Mutations in a minibinder against the bacterial chemotaxis protein CheW

Target, CheW: MSEALLEHAEATGKSSKINASLAGKYLTFCLGQEYYGIAVLKIREIIRLLEITPVPQMPDFIRGVINLRGKIIPVIDLRMRFHLAKADTNERTCIVVVQVELPNGDKTQMGMVVDAVEEVINIALTDMEETPNFGAKLQSHYILGMAKIKGKVKTLLDIDKVVGADALAEVAAATA

Starting binder: DPDSPYLFRLDEDGRMEIPVKPGDPNYELVKAFADYVGLSIDDLEVLYDPGDDEPYYIFPESVNIRAFQKFLDEYENQ

A model of the two together, with the target as the first chain:
Amino acid sequence: MSEALLEHAEATGKSSKINASLAGKYLTFCLGQEYYGIAVLKIREIIRLLEITPVPQMPDFIRGVINLRGKIIPVIDLRMRFHLAKADTNERTCIVVVQVELPNGDKTQMGMVVDAVEEVINIALTDMEETPNFGAKLQSHYILGMAKIKGKVKTLLDIDKVVGADALAEVAAATA
Amino acid sequence: DPDSPYLFRLDEDGRMEIPVKPGDPNYELVKAFADYVGLSIDDLEVLYDPGDDEPYYIFPESVNIRAFQKFLDEYENQ
């Protein structure tokens, strides 16, 4: 990435909301009319929506677990996590399997139900926009930034922070 | 296969890797997708995970997820 672009971003923003390291390849997907992106380096695979086995006494956004080739993977409902409207599944509904890094440095896998995957795109720093006030529906701690691609604003997620280590540990303990 | 999650995985460069064995019903789907995007399945790079005999067919970066989704929509209508 250009040093001139990095210096411009730093010089123009007191918020320091734009980070040069955010540039890179992202898998984009949708939840209703909202668009999101996750760094490709966090993605492992995209699979069909499987039957999800509920796990009792979990937060609502934890849909349960799936068995992926003998491995028990927790699955989250991003619509519930982001307080979006509930919707029926469709033929494009799938599970995006990601690798999440915990605060202690350990890594674990989780699945996320999405309405449709879109594409892998390169996001340059010049595509990044200042993050507006998200209001009550989205929390800024798991948002890396926003990018405008072909007239659509896409929210870039820090997948390591979306669920939180405590919730992931609870699912692991309940399914051990 | 109705018991297998059938889509793809992504490598570090964002290339689609699609698992299928020759003779599996999904092999014809992957072959047809290669043809759809102007490639031959015989020319695709193949990857095996350690200890696994299931090949992953690697599609180049120029072949994107939207092309695969459009292909699947059309394939299911045949």

All structures and outcomes below are predictions from a structural model, plausible but not verified by measurement.

1. The first variant, D1N/D3Y/G51E, changes three binder loop residues, none of which is in steady contact with CheW. It is favored by the calculation over the starting binder and becomes the best design so far. Y3 now lies against target R69 and E51 forms a salt bridge with target K71, while N1 stays free. Binder R9 also comes near the like charge of target R69. An aromatic ring and a carboxylate both plausibly suit this basic patch, but their contributions cannot be separated.

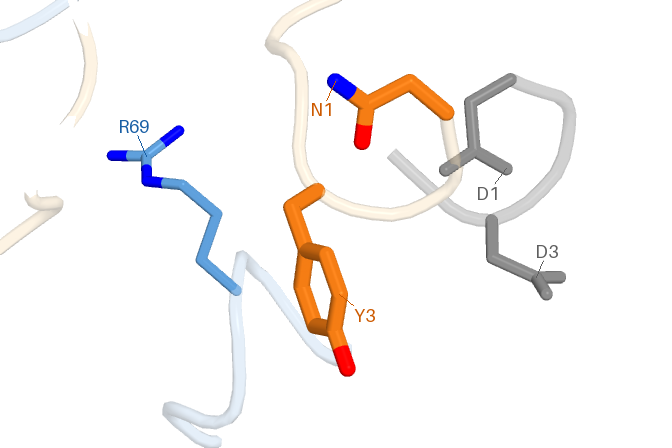
D1N and D3Y with target R69, the old binder laid onto the new pose; old side chains are gray, new ones orange and target residues blue. These views use one predicted model apiece and draw its polar contacts as dashes; the discussion ignores those that don't recur across predictions.

2. P5R replaces a binder loop proline that only grazes target I47. The calculation shows no preference, and P5 stays. R5 finds no lasting partner, and the salt bridge from binder E51 to target K71 disappears, which suggests that neither the proline nor that bridge contributes much in this design.

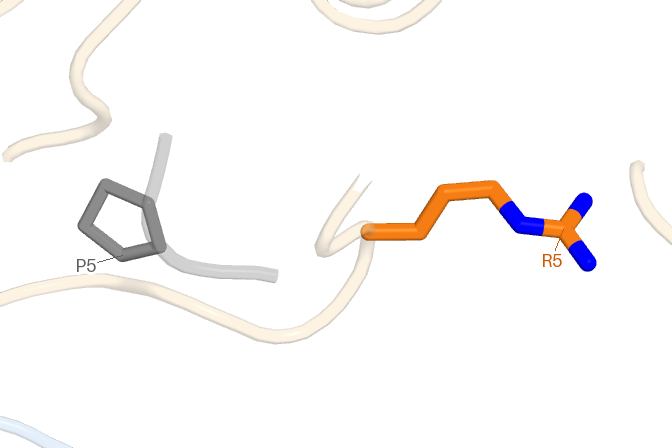
P5R, with the old binder laid onto the new pose and no target residue near enough to draw.

3. In L10I/E61D, the old leucine sits in the binder's first strand among target L27, I43, I46 and V120, and the old loop glutamate forms a salt bridge with target K25. The pair is disfavored by the calculation and is dropped. I10 exchanges target L27 for V40 and keeps its other neighbors, D61 hardly reaches K25, and binder E51 loses target K71. Since isoleucine still occupies the hydrophobic patch, the shorter acid is the likelier cause.

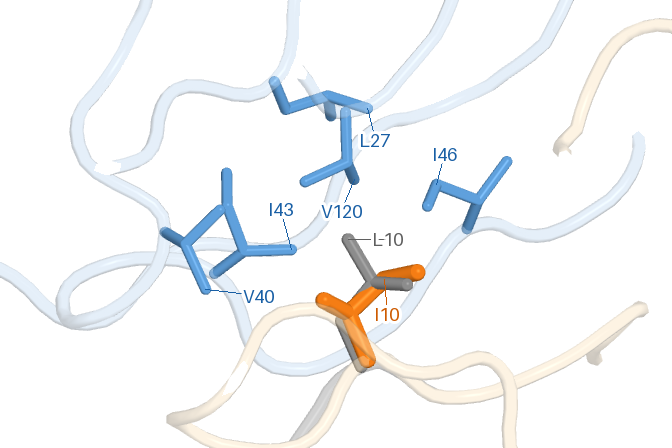
L10I with target L27, V40, I43, I46 and V120.

4. Y3D/R66K/Q69W removes the loop tyrosine from target R69 and alters the binder's second helix, where R66 brushes target E118 and Q69 brushes target R92 and V117. The result is level with the best design so far, which is retained. K66 forms a salt bridge with target E119, and W69 rests on target R92 and V117, hydrogen-bonding to the latter's backbone. D3 has no stable contact, however, and binder E51 parts from target K71. Gains along the helix may offset losses in the loops.

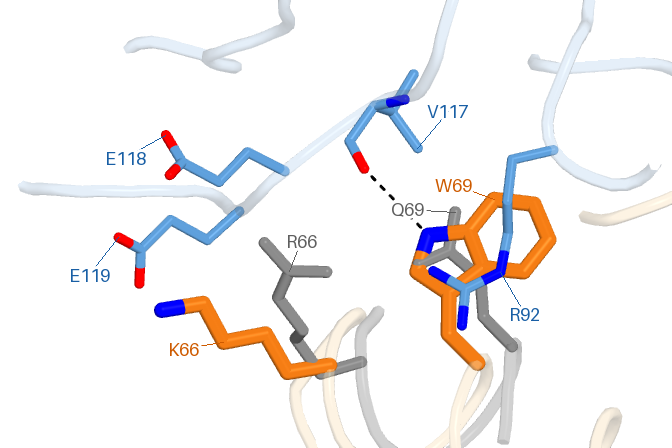
Q69W and R66K with target R92, V117, E118 and E119.

5. Y6T changes the loop residue just before the binder's first strand, a tyrosine in marginal contact with target I47 and R48. The calculation favors this mutation, and it is carried forward. T6 sits against target E45 and hydrogen-bonds to both E45 and R69 of CheW, although binder L10 loses contact with target I46. A short side chain probably places its hydroxyl between these charged residues more easily than the long tyrosine can.

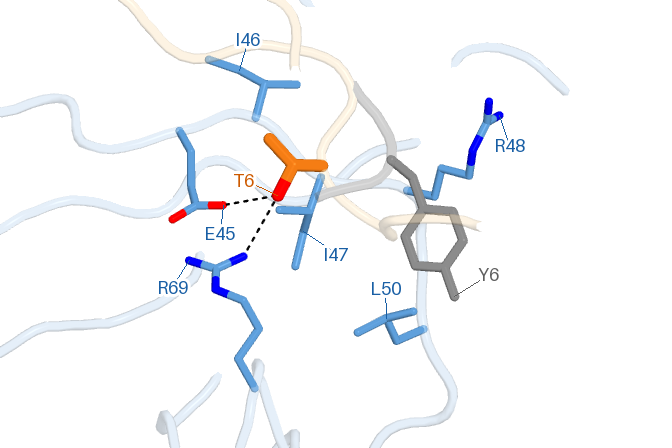
Y6T with target E45, I46, I47, R48, L50 and R69.

6. F8W/G14I/R66N spans three parts of the binder. F8, in the first strand, lies against target I46 and pairs with its backbone; G14, in the second strand, skims target V40 and V120; and helical R66 here forms salt bridges with target E118 and E119. Strongly disfavored by the calculation, the variant is set aside. It yields no reliable placement on CheW, so its contacts are unknown. Added bulk at positions 8 and 14 may crowd the strands, and losing the arginine's charge may also matter.

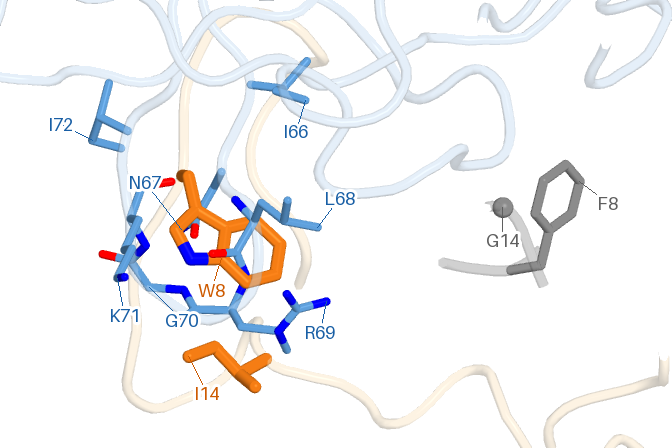
F8W and G14I, with the variant laid onto the earlier design's pose and target I66, N67, L68, R69, G70, K71 and I72 drawn.

7. L7R/L10F/E61I alters the binder's first strand and a loop. L7 pairs with the backbone of target I46 and lies along I46, I47 and R48; L10 contacts target L27, V40, I43 and V120; and E61 bridges to target K25. The calculation disfavors this combination by a wide margin, and it is not kept. The modelled complex is too uncertain to assign contacts. Each mutation could be responsible: R7 brings positive charge toward target R48, F10 may be too large for its site, and I61 cannot form a salt bridge.

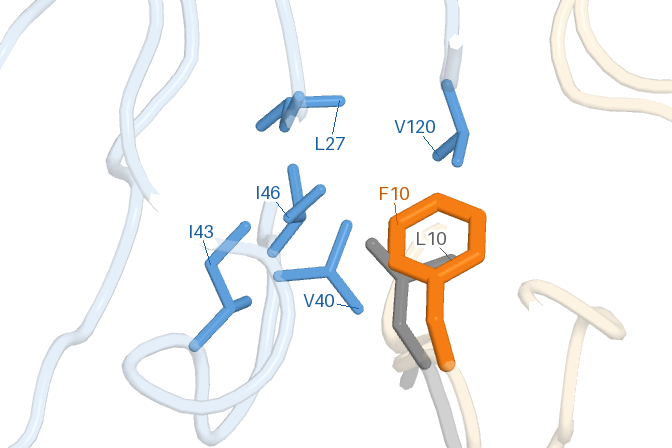
L10F with target L27, V40, I43, I46 and V120.

8. P5Y/F8N/R9H changes the binder's first strand and the loop leading into it. P5 at this stage touches target L50 and pairs with the backbone of target R48, F8 rests on and pairs with target I46, and R9 lies against target E45. The variant is heavily disfavored, leaving the best design so far unchanged. All three new residues preserve those contacts, and Y5 adds packing against target R48 and L68 and a hydrogen bond to the backbone of target R69. Elsewhere, binder S4 gains a backbone hydrogen bond to target R48, and binder I65 meets target V117. However, T6 loses its bond to target R69, L10 loses target L27 and V120, and binder R66 approaches the like charge of target R92. These mixed shifts explain the size of the effect only in part; the F8 ring may help to seat the strand.

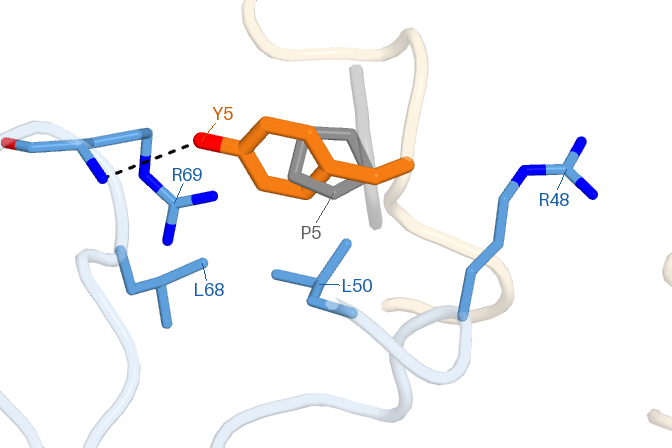
P5Y with target R48, L50, L68 and R69.

9. P5D/L7S substitutes small polar residues for the loop proline, which contacts target R48 and L50, and the strand leucine, which covers target I46 to R48. It is disfavored by the calculation and is not adopted. D5 has no steady partner. S7 touches target I47 and hydrogen-bonds to target E45, but no longer pairs with the I46 backbone, and binder T6 loses its hold on target E45 and R69. The segment seems to need nonpolar packing to keep its hydrogen bonds aligned.

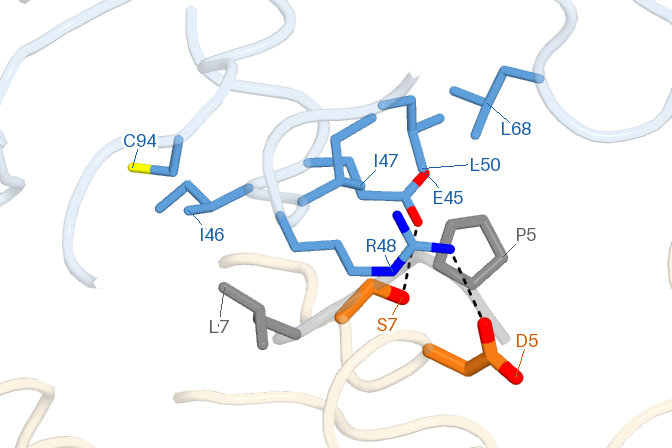
L7S and P5D with target E45, I46, I47, R48, L50, L68 and C94.

10. V20G/N64T mutates two binder loop residues that make no sustained contact with CheW. The variant is strongly favored by the calculation and becomes the best design so far. Neither G20 nor T64 engages the target steadily, and the only new contact is a backbone hydrogen bond from binder S4 to target R48. That bond also appears in variant 8, so the contacts do not explain the gain. An indirect effect on the binder's own conformation is possible.

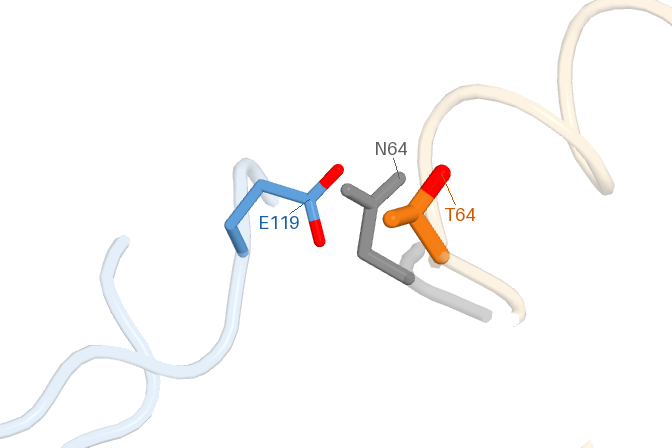
N64T with target E119.

11. E51D shortens the binder loop acid that forms a salt bridge with target K71. The calculation is indifferent to the mutation, and E51 remains. D51 makes only glancing contact with K71. As in variant 2, the bridge appears dispensable, perhaps because surrounding water competes for both charges.

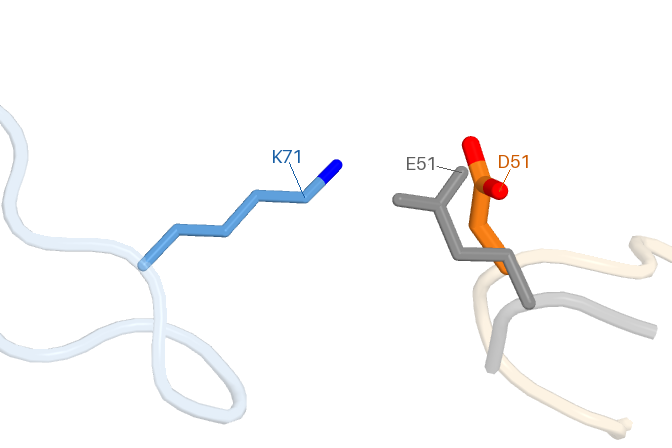
E51D with target K71.

12. F8P/R66K replaces the strand phenylalanine that packs and pairs with target I46, together with the helix arginine, now only lightly touching target E118 and E119. The calculation strongly disfavors the pair, and neither mutation is kept. No dependable binding geometry emerges. Proline lacks the amide hydrogen used in strand pairing, and R66K is tolerated as part of variant 4, so F8P is the more probable cause.

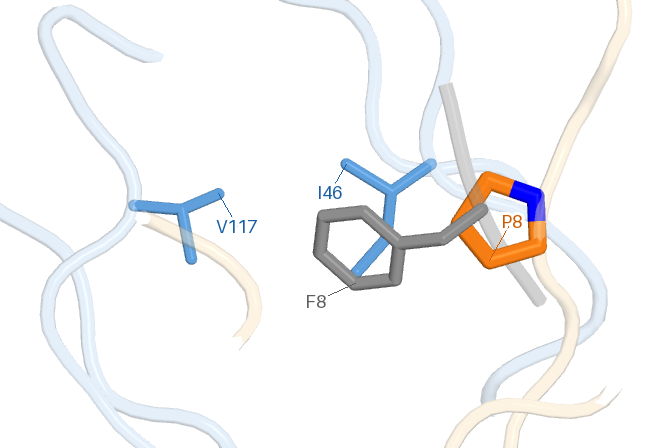
F8P with target I46 and V117.

13. L7P acts alone on the first-strand leucine, which hydrogen-bonds backbone to backbone with target I46 and lies along I46, I47 and R48. This variant is strongly disfavored by the calculation, so L7 is retained. P7 keeps only the contact with target I47. Binder P5 loses its backbone pairing with target R48 and its packing with L68, and T6 loses its bond to target E45, while R9 gains contact with target R44. Proline probably disrupts both the pairing and the packing here, displacing the preceding loop as well.

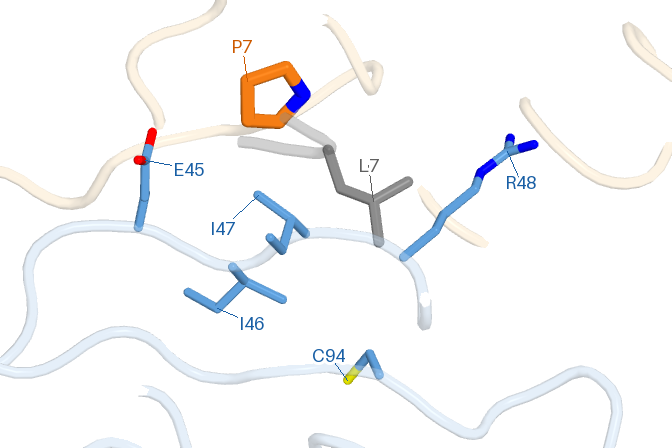
L7P with target E45, I46, I47, R48 and C94.

14. In L10I/P50E/R66K, the old strand leucine sits among target L27, V40, I43, I46 and V120, the loop proline has no steady contact, and the helix arginine grazes target E118 and E119. The variant is neither favored nor disfavored and is not carried forward. I10 keeps all those neighbors except I43, E50 and K66 have no stable partners, and binder D13 loses its backbone hydrogen bond to target K25. The patch appears to accept either aliphatic side chain, which supports E61D as the liability in variant 3.

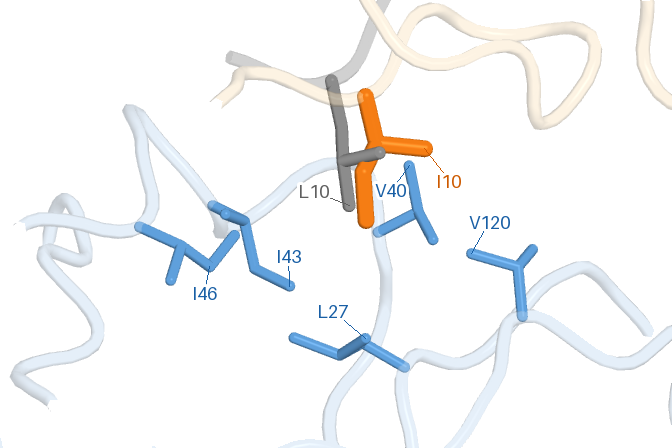
L10I with target L27, V40, I43, I46 and V120.

15. P2N/D42E/Y57H changes two binder loop residues and a tyrosine in the fourth strand, none in lasting contact with CheW. The calculation puts it about even with the best design so far, which stands. The new residues also make no steady contact, and these positions seem tolerant of such changes.

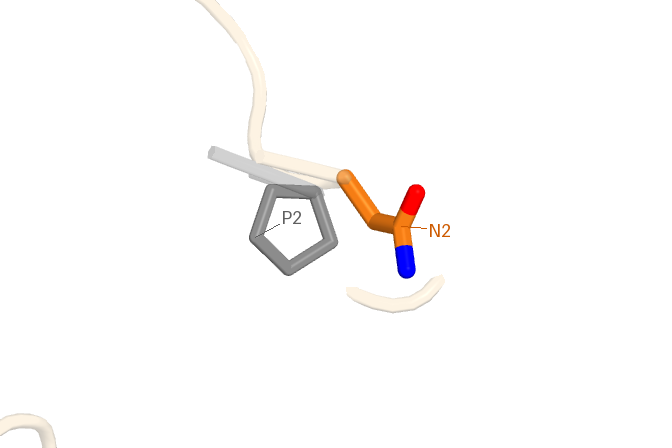
P2N, with no target residue near enough to draw.

The best design overall is variant 10, which carries D1N/D3Y/Y6T/V20G/G51E/N64T. It is strongly favored by the calculation over the starting binder, and its interface is predicted with confidence.

Final binder: NPYSPTLFRLDEDGRMEIPGKPGDPNYELVKAFADYVGLSIDDLEVLYDPEDDEPYYIFPESVTIRAFQKFLDEYENQ

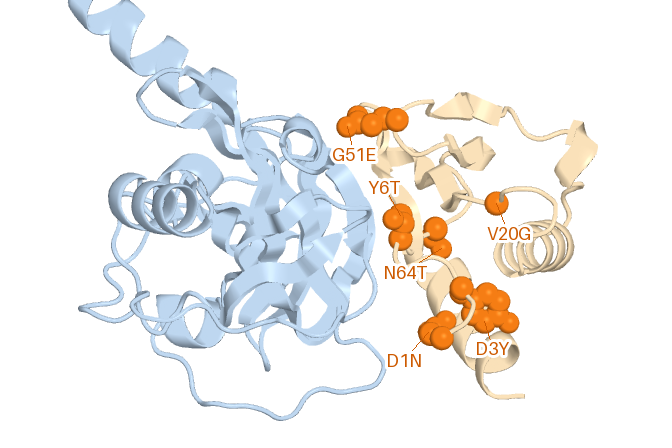
The whole final complex, with CheW in pale blue, the binder in pale orange and side chains that differ from the start as orange spheres.

The predictions favor a binder whose first strand and preceding loop run along CheW residues E45 to R48, with L7 and F8 paired to the backbone of target I46 and P5 to that of target R48. Position 7 is best served by leucine among the residues tried, and position 6 by a small hydroxyl side chain that reaches target E45 and R69. Position 10 suits leucine, or apparently isoleucine, against the hydrophobic patch of target L27, V40, I43, I46 and V120. Phenylalanine is the safest choice at position 8, since every variant replacing it is strongly disfavored, although none changes it alone.

Around this center, binder acids meet basic target residues: E61 with K25, E51 with K71, D52 with R69, D73 with R92 and E76 with R48. The reach of glutamate seems to matter at position 61 but little at 51, and the other pairs are untested. On the second helix, I65 rests on target E119 and Q69 contacts target R92 and V117. The predictions also favor G20 and T64 together in the binder's loops, for reasons the contacts do not reveal. They argue most clearly against proline in the pairing strand and, less certainly because the mutations come in groups, against polar or charged residues at positions 7 and 8 and added bulk at positions 8, 10 and 14.